Mutating an antibody Fv against a Sphingomonas STAS/SEC14 domain protein

The starting design was an antibody Fv that sat against a STAS/SEC14 domain-containing protein from Sphingomonas, using loops from both VH and VL. All structures and changes in binding came from computation, with nothing measured.

Target sequence: MSIDAYSINVDPSRHLVDIAVRGLWTVETVSRYRTDIAQVIGTLRAHGCAVGQHLTLLDITGFIVQVQEVTALLAGMAAEPEFATRCAAIVVEAPLLRMQARRVLPHYGVFAERGPALEWLLSDRPAAPE

Starting design: VH: QVQLVQSGAEVKKPGSSVKVSCKASGYTFTNREIHWVRQAPGQGLEWMGWIALSDGDTQYNEKFKGRVTITADKSTSTAYMELSSLRSEDTAVYYCARQEKSILYWGQGTTVTVSS VL: DIQMTQSPSSLSASVGDRVTITCKASQNINIYLAWYQQKPGKAPKSLISSARYRQSGVPSRFSGSGSGTDFTLTISSLQPEDFATYFCQQYSSFPWTFGQGTKVEIK

Predicted complex (target, then binder):
């Protein structure tokens, strides 16, 4: 049995999407991931969480260096309004990778560990739009 | 609730340097970012750079060509911005701002006047 | 660098008017746009983040909309205390950049 390339856990009561990604992805992996995230966002809308209102925890500690095609597809996905998030935290263990993540993702909180990242995401939530 | 208190107004001559301090009150100084933004009289806002308080990582707006240095002292919960080789065009109000997720909490501003 | 262009540069309006300020980004910034209010002699105050999310304590007459490159701040019924300059700001990529501002004057 292969190790799952990603896991997605949803807490609708907190509007939280908890994502862990692992290993080396293919284009097909990105396609599956995109479909699954779109379904999660749809589920959150059914619970009263509009697009762009959810919180995202993205744990990339299991990710290894990806090929450029995969990276480009993920960057393209992240730029689409459908996948917008109100607030995101990325978990990156290596210090150099955290510095790089801050440069590429200036709207993400960057953390070494999941605990502090989750605490940050759940603290002092902004008021929702009218 | 975080408050940012900046150092007082400064009058400087061209060619000199200025160092503005920004003291945060509250125990959440670490794991956050401090930004520096300036506003020339009658002008818009201009981002100068930031520091990540967790590890001291910095990033600067290249417009300042290495004239800006941002530092922090965790023991005093104070961030600093130093701007060197001052010109009259550097006359502005200098703000520090603490990033809390998508929200900026602004200091009161520090007026720096550069005149001969 | 991402350029942020606001329209109009200034406007005059009466109390009770609907005011619309636009902000255009030179490239796609998704929803990563904030709106600020600045009164003379004061630091900017955050009004809206993520294009549409009003900050705590901001009156409901303020609303934001848009994504991608075109964004709007609307004041549904202008009040005397809304006399100020308004700025948009992108935080999608460094360097962070601001619009040049829109001065709102009450007739």
């Amino acid at each position: 049995m292969s190790i799952d390339a990603y896991s997605i856990n949803v807490d609708p009561s907190r509007h939280l999407v908890d994502i862990a990604v692992r290993g080396l992805w293919t284009v097909e992996t990105v396609s599956r991931y995109r479909t699954d995230i779109a379904q999660v966002i749809g589920t959150l809308r059914a619970h009263g969480c509009a697009v762009g209102q959810h919180l995202t925890l993205l744990d990339i500690t299991g990710f290894i260096v990806q090929v450029q095609e995969v990276t480009a597809l993920l960057a393209g996905m992240a730029a689409e309004p459908e996948f917008a998030t109100r607030c995101a935290a990325i978990v990156v263990e290596a210090p150099l990778l955290r510095m790089q993540a801050r440069r590429v993702l200036p709207h993400y909180g960057v953390f070494a560990e999941r605990g502090p990242a989750l605490e940050w995401l759940l603290s002092d939530r902004p008021a929702a739009p009218e | 609730q975080v408050q940012l208190v900046q150092s007082g107004a400064e009058v400087k001559k061209p060619g000199s340097s200025v160092k503005v301090s920004c003291k945060a009150s509250g125990y959440t100084f670490t794991n956050r970012e401090i930004h520096w933004v300036r506003q020339a009289p009658g002008q818009g806002l201009e981002w100068m750079g930031w520091i990540a308080l967790s590890d001291g990582d910095t990033q600067y707006n290249e417009k300042f060509k290495g004239r800006v240095t941002i530092t922090a002292d965790k023991s005093t919960s104070t961030a600093y911005m130093e701007l060197s080789s001052l010109r009259s065009e550097d006359t502005a109000v200098y703000y520090c701002a603490r990033q809390e997720k998508s929200i900026l909490y602004w200091g009161q501003g520090t007026t720096v006047t550069v005149s001969s | 660098d991402i350029q942020m262009t606001q329209s109009p540069s200034s406007l005059s309006a009466s109390v009770g008017d609907r005011v619309t300020i636009t902000c255009k980004a030179s490239q796609n910034i998704n929803i990563y746009l904030a709106w600020y209010q600045q009164k003379p002699g004061k630091a900017p105050k955050s009004l809206i983040s993520s294009a549409r999310y009003r900050q705590s304590g901001v009156p409901s007459r303020f609303s934001g909309s848009g994504s991608g490159t075109d964004f709007t701040l609307t004041i549904s019924s202008l009040q005397p205390e809304d006399f100020a300059t308004y700025f948009c700001q992108q935080y999608s990529s460094f360097p962070w950049t601001f619009g040049q501002g829109t001065k709102v004057e009450i007739k």

Residues are numbered sequentially along each chain. In CDR-H2, VH D55 and D57 formed salt bridges with target R102, D57 also paired with target R103, and VH W50 and A52 rested against R102. In CDR-H3, VH K101 lay across target C87, W120 and L121. VL Y32 and Y91 met target H107, VL F94 covered target P106, and CDR-L2 reached the target's C-terminal tail.

1. The mutation VL R54N replaced an arginine that formed a salt bridge with target E130. Predicted affinity was essentially unchanged, and the starting design remained the current lead. The asparagine made no lasting contact, and VL Y53 left target P129, suggesting that these contacts with the tail were worth little.

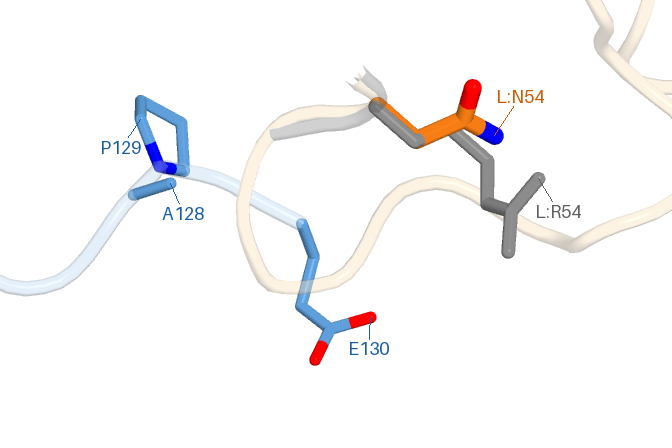
VL R54N near target A128, P129 and E130, with the old side chain in gray, the new one in orange and target residues in blue. In every panel, a dashed line is a polar contact in that particular model; the text goes by what most predictions agree on, which may be fewer bonds.

2. This mutant combined VH R32Y and E100D with VL R52S and F94Y. VH R32 had grazed target W120, VH E100 had no stable partner, and VL R52 and F94 had rested on target P129 and P106, respectively. The result was a predicted gain, and all four were carried forward. In a shifted pose, VH Y32 packed against W120, VH D100 brushed W120 and S123, VL S52 hydrogen-bonded to target Q53, and VL Y94 stayed on P106. Aromatic packing against the tryptophan may have helped, although no mutation was isolated.

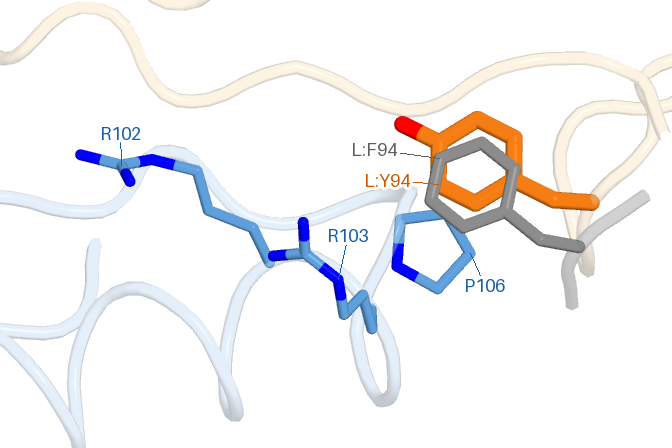
VL F94Y with target R102, R103 and P106.

3. VH N31G was made with VL N30S, S50T and Y94N. VH N31 had skimmed target F111 and W120, VL N30 and S50 had bonded to the target backbone at A79 and R86, respectively, and VL Y94 had covered P106. The predicted effect was neutral, so none was kept. Both hydrogen bonds disappeared and the P106 contact thinned, while VL S67 gained target P81. The lost contacts were probably minor or compensated.

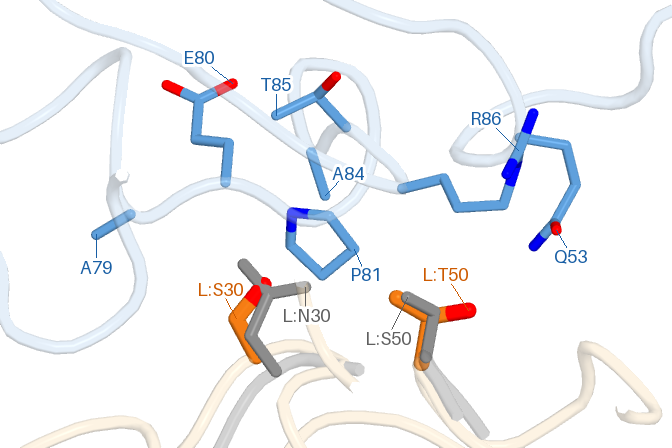
VL N30S and S50T with target A79, E80, P81, A84 and R86.

4. VL S92G removed a side chain at the fringe of target P106 and H107. Computed binding hardly moved, and the current lead stood. Glycine kept the same faint contacts, so the hydroxyl appeared dispensable.

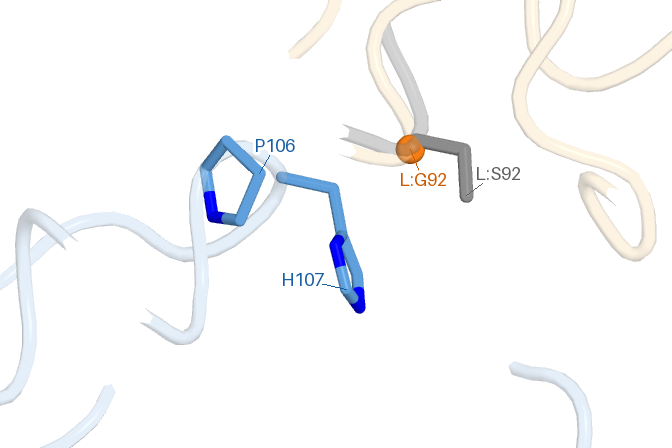
VL S92G beside target P106 and H107.

5. VH D57E and S102Q were combined with VL S50Y and Y53W. VH D57 had touched target M99 and paired with R102 and R103, while the other three had contacted target R86, VH S102 only lightly. The mutant showed a large predicted loss and was dropped. It could not be placed reliably on the target, so no new contacts could be read. Three larger side chains may have crowded R86, or the longer acid may have misaligned the salt bridges.

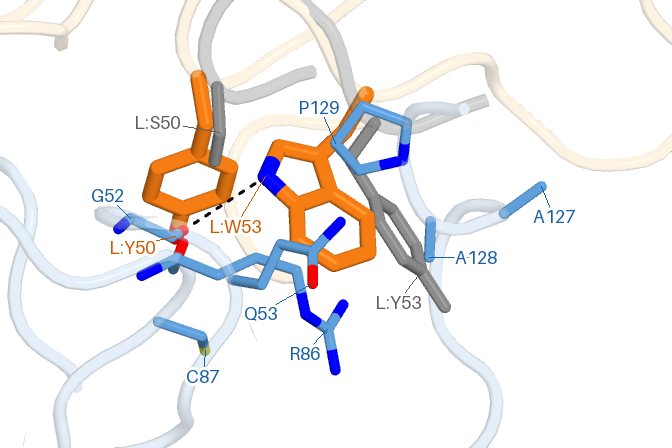
VL Y53W and S50Y with target G52, Q53, R86 and C87.

6. VL N30D and S92T altered an asparagine bonded to the backbone of target A79 and a serine grazing target P106 and H107. Predicted affinity fell, and neither was retained. VL T92 behaved like the serine, but VL D30 had no stable contact and VL I31 lost target G52 and A84. Since mutant 3 had tolerated losing the same hydrogen bond, the new negative charge near target E80 was a likelier cause.

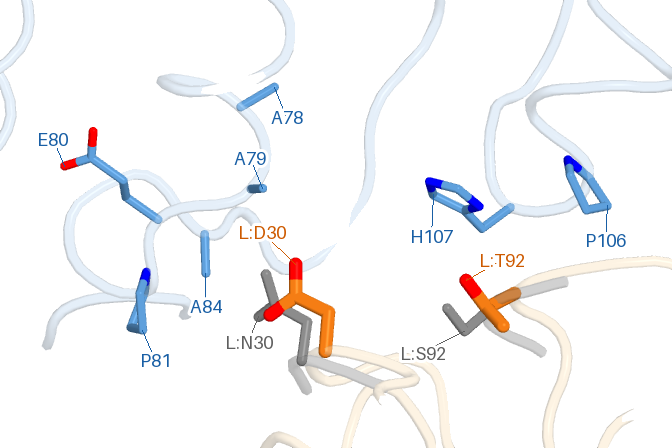
VL N30D and S92T with target A79, E80, A84, P106 and H107.

7. VH K101G removed the lysine that lay on target C87, W120 and L121 and hydrogen-bonded to S123 and the W120 backbone. The mutation was computed to be favorable and entered the current lead. Glycine only skimmed this patch, but VH Q99 now packed and hydrogen-bonded with W120, and VH N31 reached target P116. Despite its contacts, a charged lysine may have been costly on so hydrophobic a surface, and glycine may also have let the loop settle.

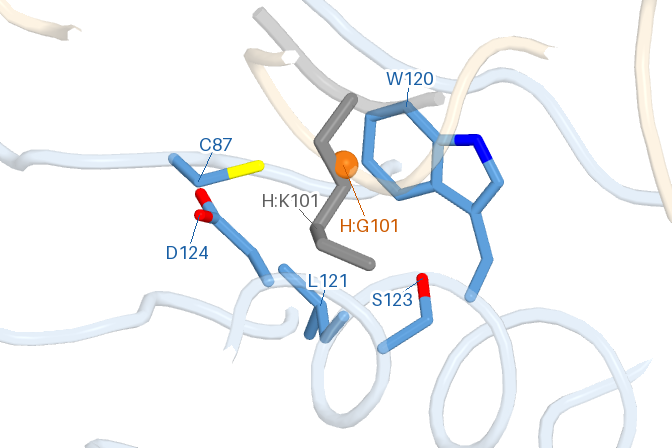
VH K101G with target C87, W120, L121, S123 and D124.

8. In VH, L53P and D100W replaced a leucine with no lasting target contact and an aspartate resting on target S123. Predicted affinity rose, and both were carried forward. VH W100 spread over target L55, C87, W120, L121 and D124 and bonded to the W120 backbone, while VH Q99 moved from W120 to the backbone of target P106. The indole plausibly suited the hydrophobic patch that the lysine had vacated. VH P53 stayed off the target, though an effect on loop shape could not be excluded.

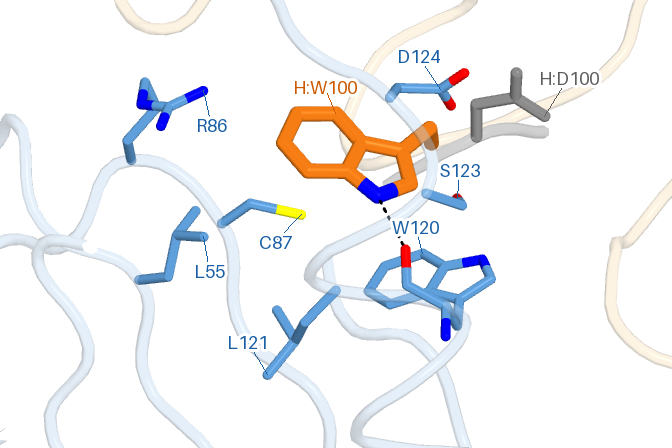
VH D100W with target L55, C87, W120, L121 and D124.

9. VL Y94L exchanged a tyrosine lying against target R103 and P106. Predicted binding stayed level, and the tyrosine was kept. Leucine still covered P106 and VH Q59 took up R103, so an aromatic ring seemed unnecessary here.

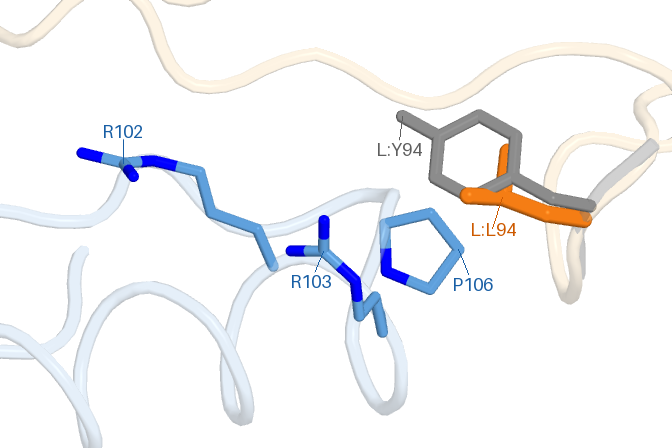
VL Y94L with target R102, R103 and P106.

10. VH N31S and L104S accompanied VL N30K and Y53P. VH N31 had touched target F111 and VH L104 had grazed D124; VL N30 had bonded to the target backbone at A78 and A79, and VL Y53 had leaned on Q53 and R86. No clear change was predicted, leaving the current lead in place. VL K30 lay against A79, VL P53 kept the tyrosine's partners, VH S104 reached target P126, and VH S31 loosened from F111. These positions appeared tolerant.

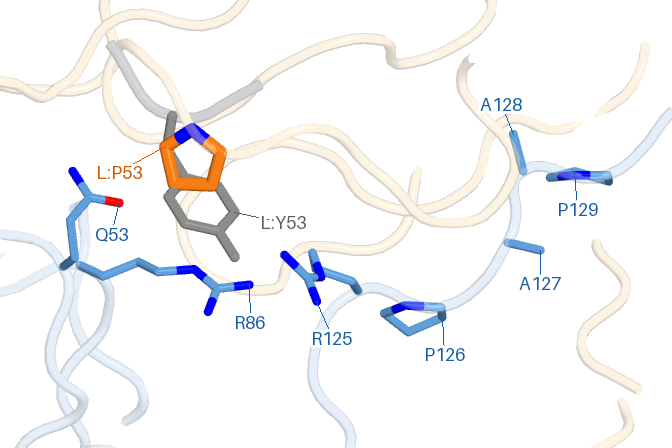
VL Y53P with target Q53, R86 and R125 to P129.

11. This mutant carried VH R98Y and G101M with VL N30A and R54F. Neither arginine had held the target, VH G101 had skimmed target C87, P106, H107 and W120, and VL N30 had bonded to target A78 and A79. The predicted effect was strongly negative, and the set was discarded. VH M101 took target L55 and C87 away from VH W100, and VH Q99 lost its bond to P106. VH Y98 made only glancing contacts, and neither new VL residue engaged. Methionine probably competed with the tryptophan for space.

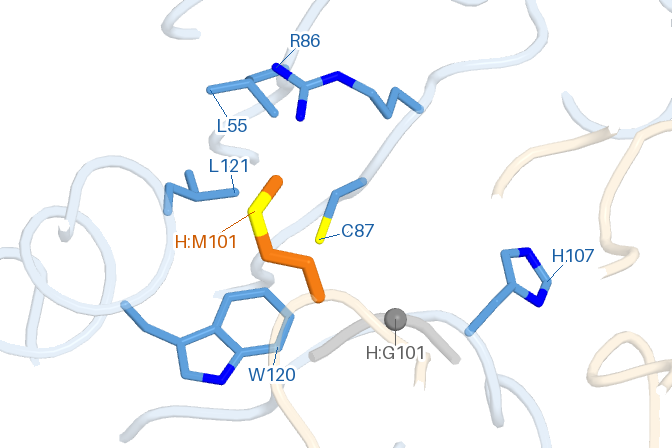
VH G101M with target L55, C87, W120 and L121.

12. A52Q, D57L, R98Y and G101L were all made in VH. A52 had rested on target R102, D57 had paired with R102 and R103, R98 had lacked a partner, and G101 had only brushed the surface around target C87. The combination was predicted to weaken binding greatly and was set aside. The pose shifted, VH L101 occupied target C87, W120 and L121, and VH W100 again lost L55 and C87. VH L57 touched R102 without any salt bridge, while VH Q52 and Y98 merely grazed the target. Lost charge pairing and a displaced tryptophan could both have contributed.

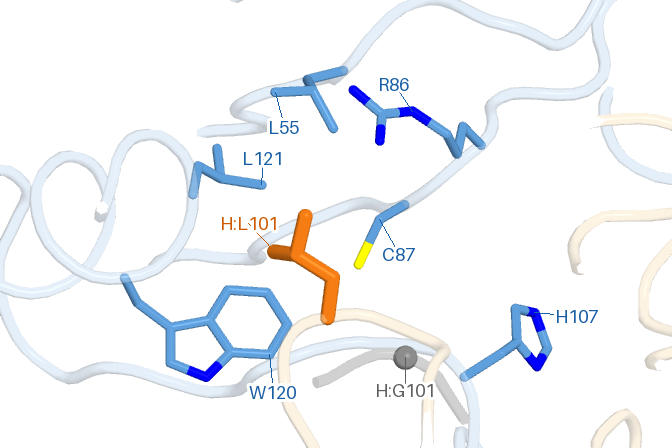
VH G101L with target L55, C87, W120 and L121.

13. VH L104I changed a leucine in faint contact with target D124. Predicted affinity held steady, as did the current lead. Isoleucine made the same slight contact, consistent with a peripheral position.

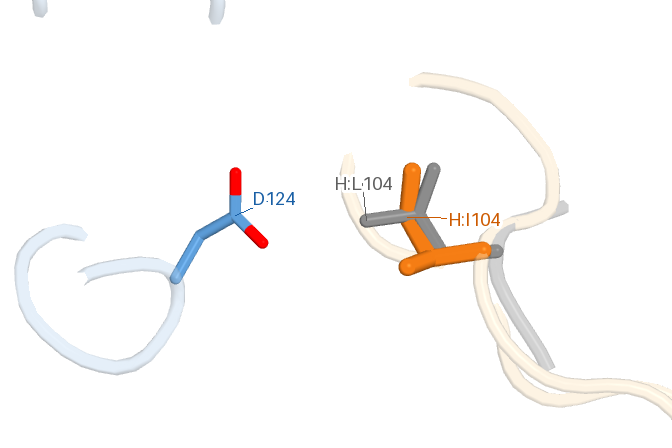
VH L104I beside target D124.

14. VH Q99L and G101V were joined by VL Y53N and Y94W. VH Q99 had bonded to the backbone of target P106 and VH G101 had skimmed the C87 patch; VL Y53 had lain on target Q53 and R86, and VL Y94 on R103 and P106. The mutant was computed to be unfavorable and was not adopted. VL N53 and W94 added hydrogen bonds, but VH L99 lost the bond to P106, VH V101 pressed on target C87 and W120, and VH W100 lost L55 and L121. Crowding beside the tryptophan was again a plausible cause.

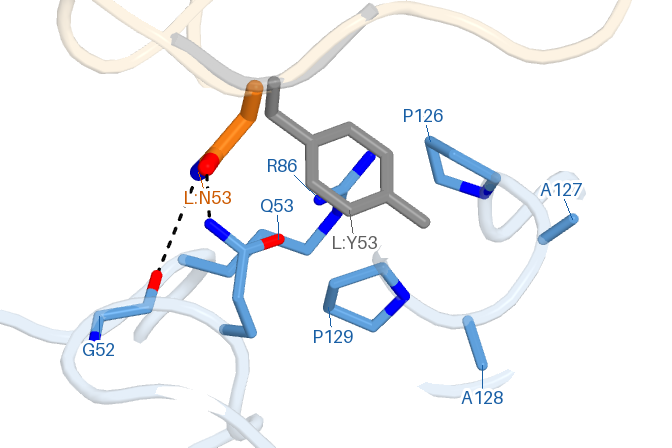
VL Y53N with target G52, Q53, R86 and P126 to P129.

The best design was mutant 8, a large predicted gain over the start. It carried VH R32Y, L53P, E100W (by way of aspartate) and K101G, with VL R52S and F94Y.

Final design: VH: QVQLVQSGAEVKKPGSSVKVSCKASGYTFTNYEIHWVRQAPGQGLEWMGWIAPSDGDTQYNEKFKGRVTITADKSTSTAYMELSSLRSEDTAVYYCARQWGSILYWGQGTTVTVSS VL: DIQMTQSPSSLSASVGDRVTITCKASQNINIYLAWYQQKPGKAPKSLISSASYRQSGVPSRFSGSGSGTDFTLTISSLQPEDFATYFCQQYSSYPWTFGQGTKVEIK

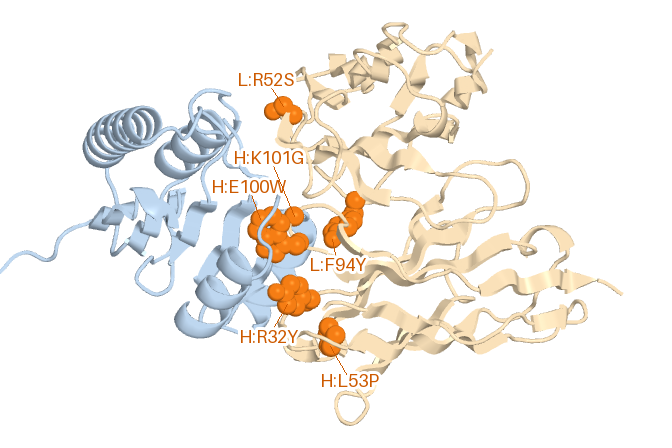
The final complex, with the target in pale blue, the binder in pale orange and side chains that differ from the start as orange spheres.

Overall, the predictions favored a large aromatic at VH 100, on the hydrophobic target patch of L55, C87, W120 and L121, with glycine beside it at VH 101. The preferred interface also had VH Y32 against target W120, the acids VH D55 and D57 at the R102 and R103 site, and VL Y32, Y91, Y94 and W96 around target P106 and H107. VL 54, 92 and 94 and VH 104 tolerated substitution. The predictions argued against a side chain at VH 101, where lysine trailed glycine and methionine, leucine and valine each accompanied a displaced tryptophan. More tentatively, because these mutations came only in groups, they disfavored replacing VH D57, adding bulk around target R86 and placing an acid at VL 30.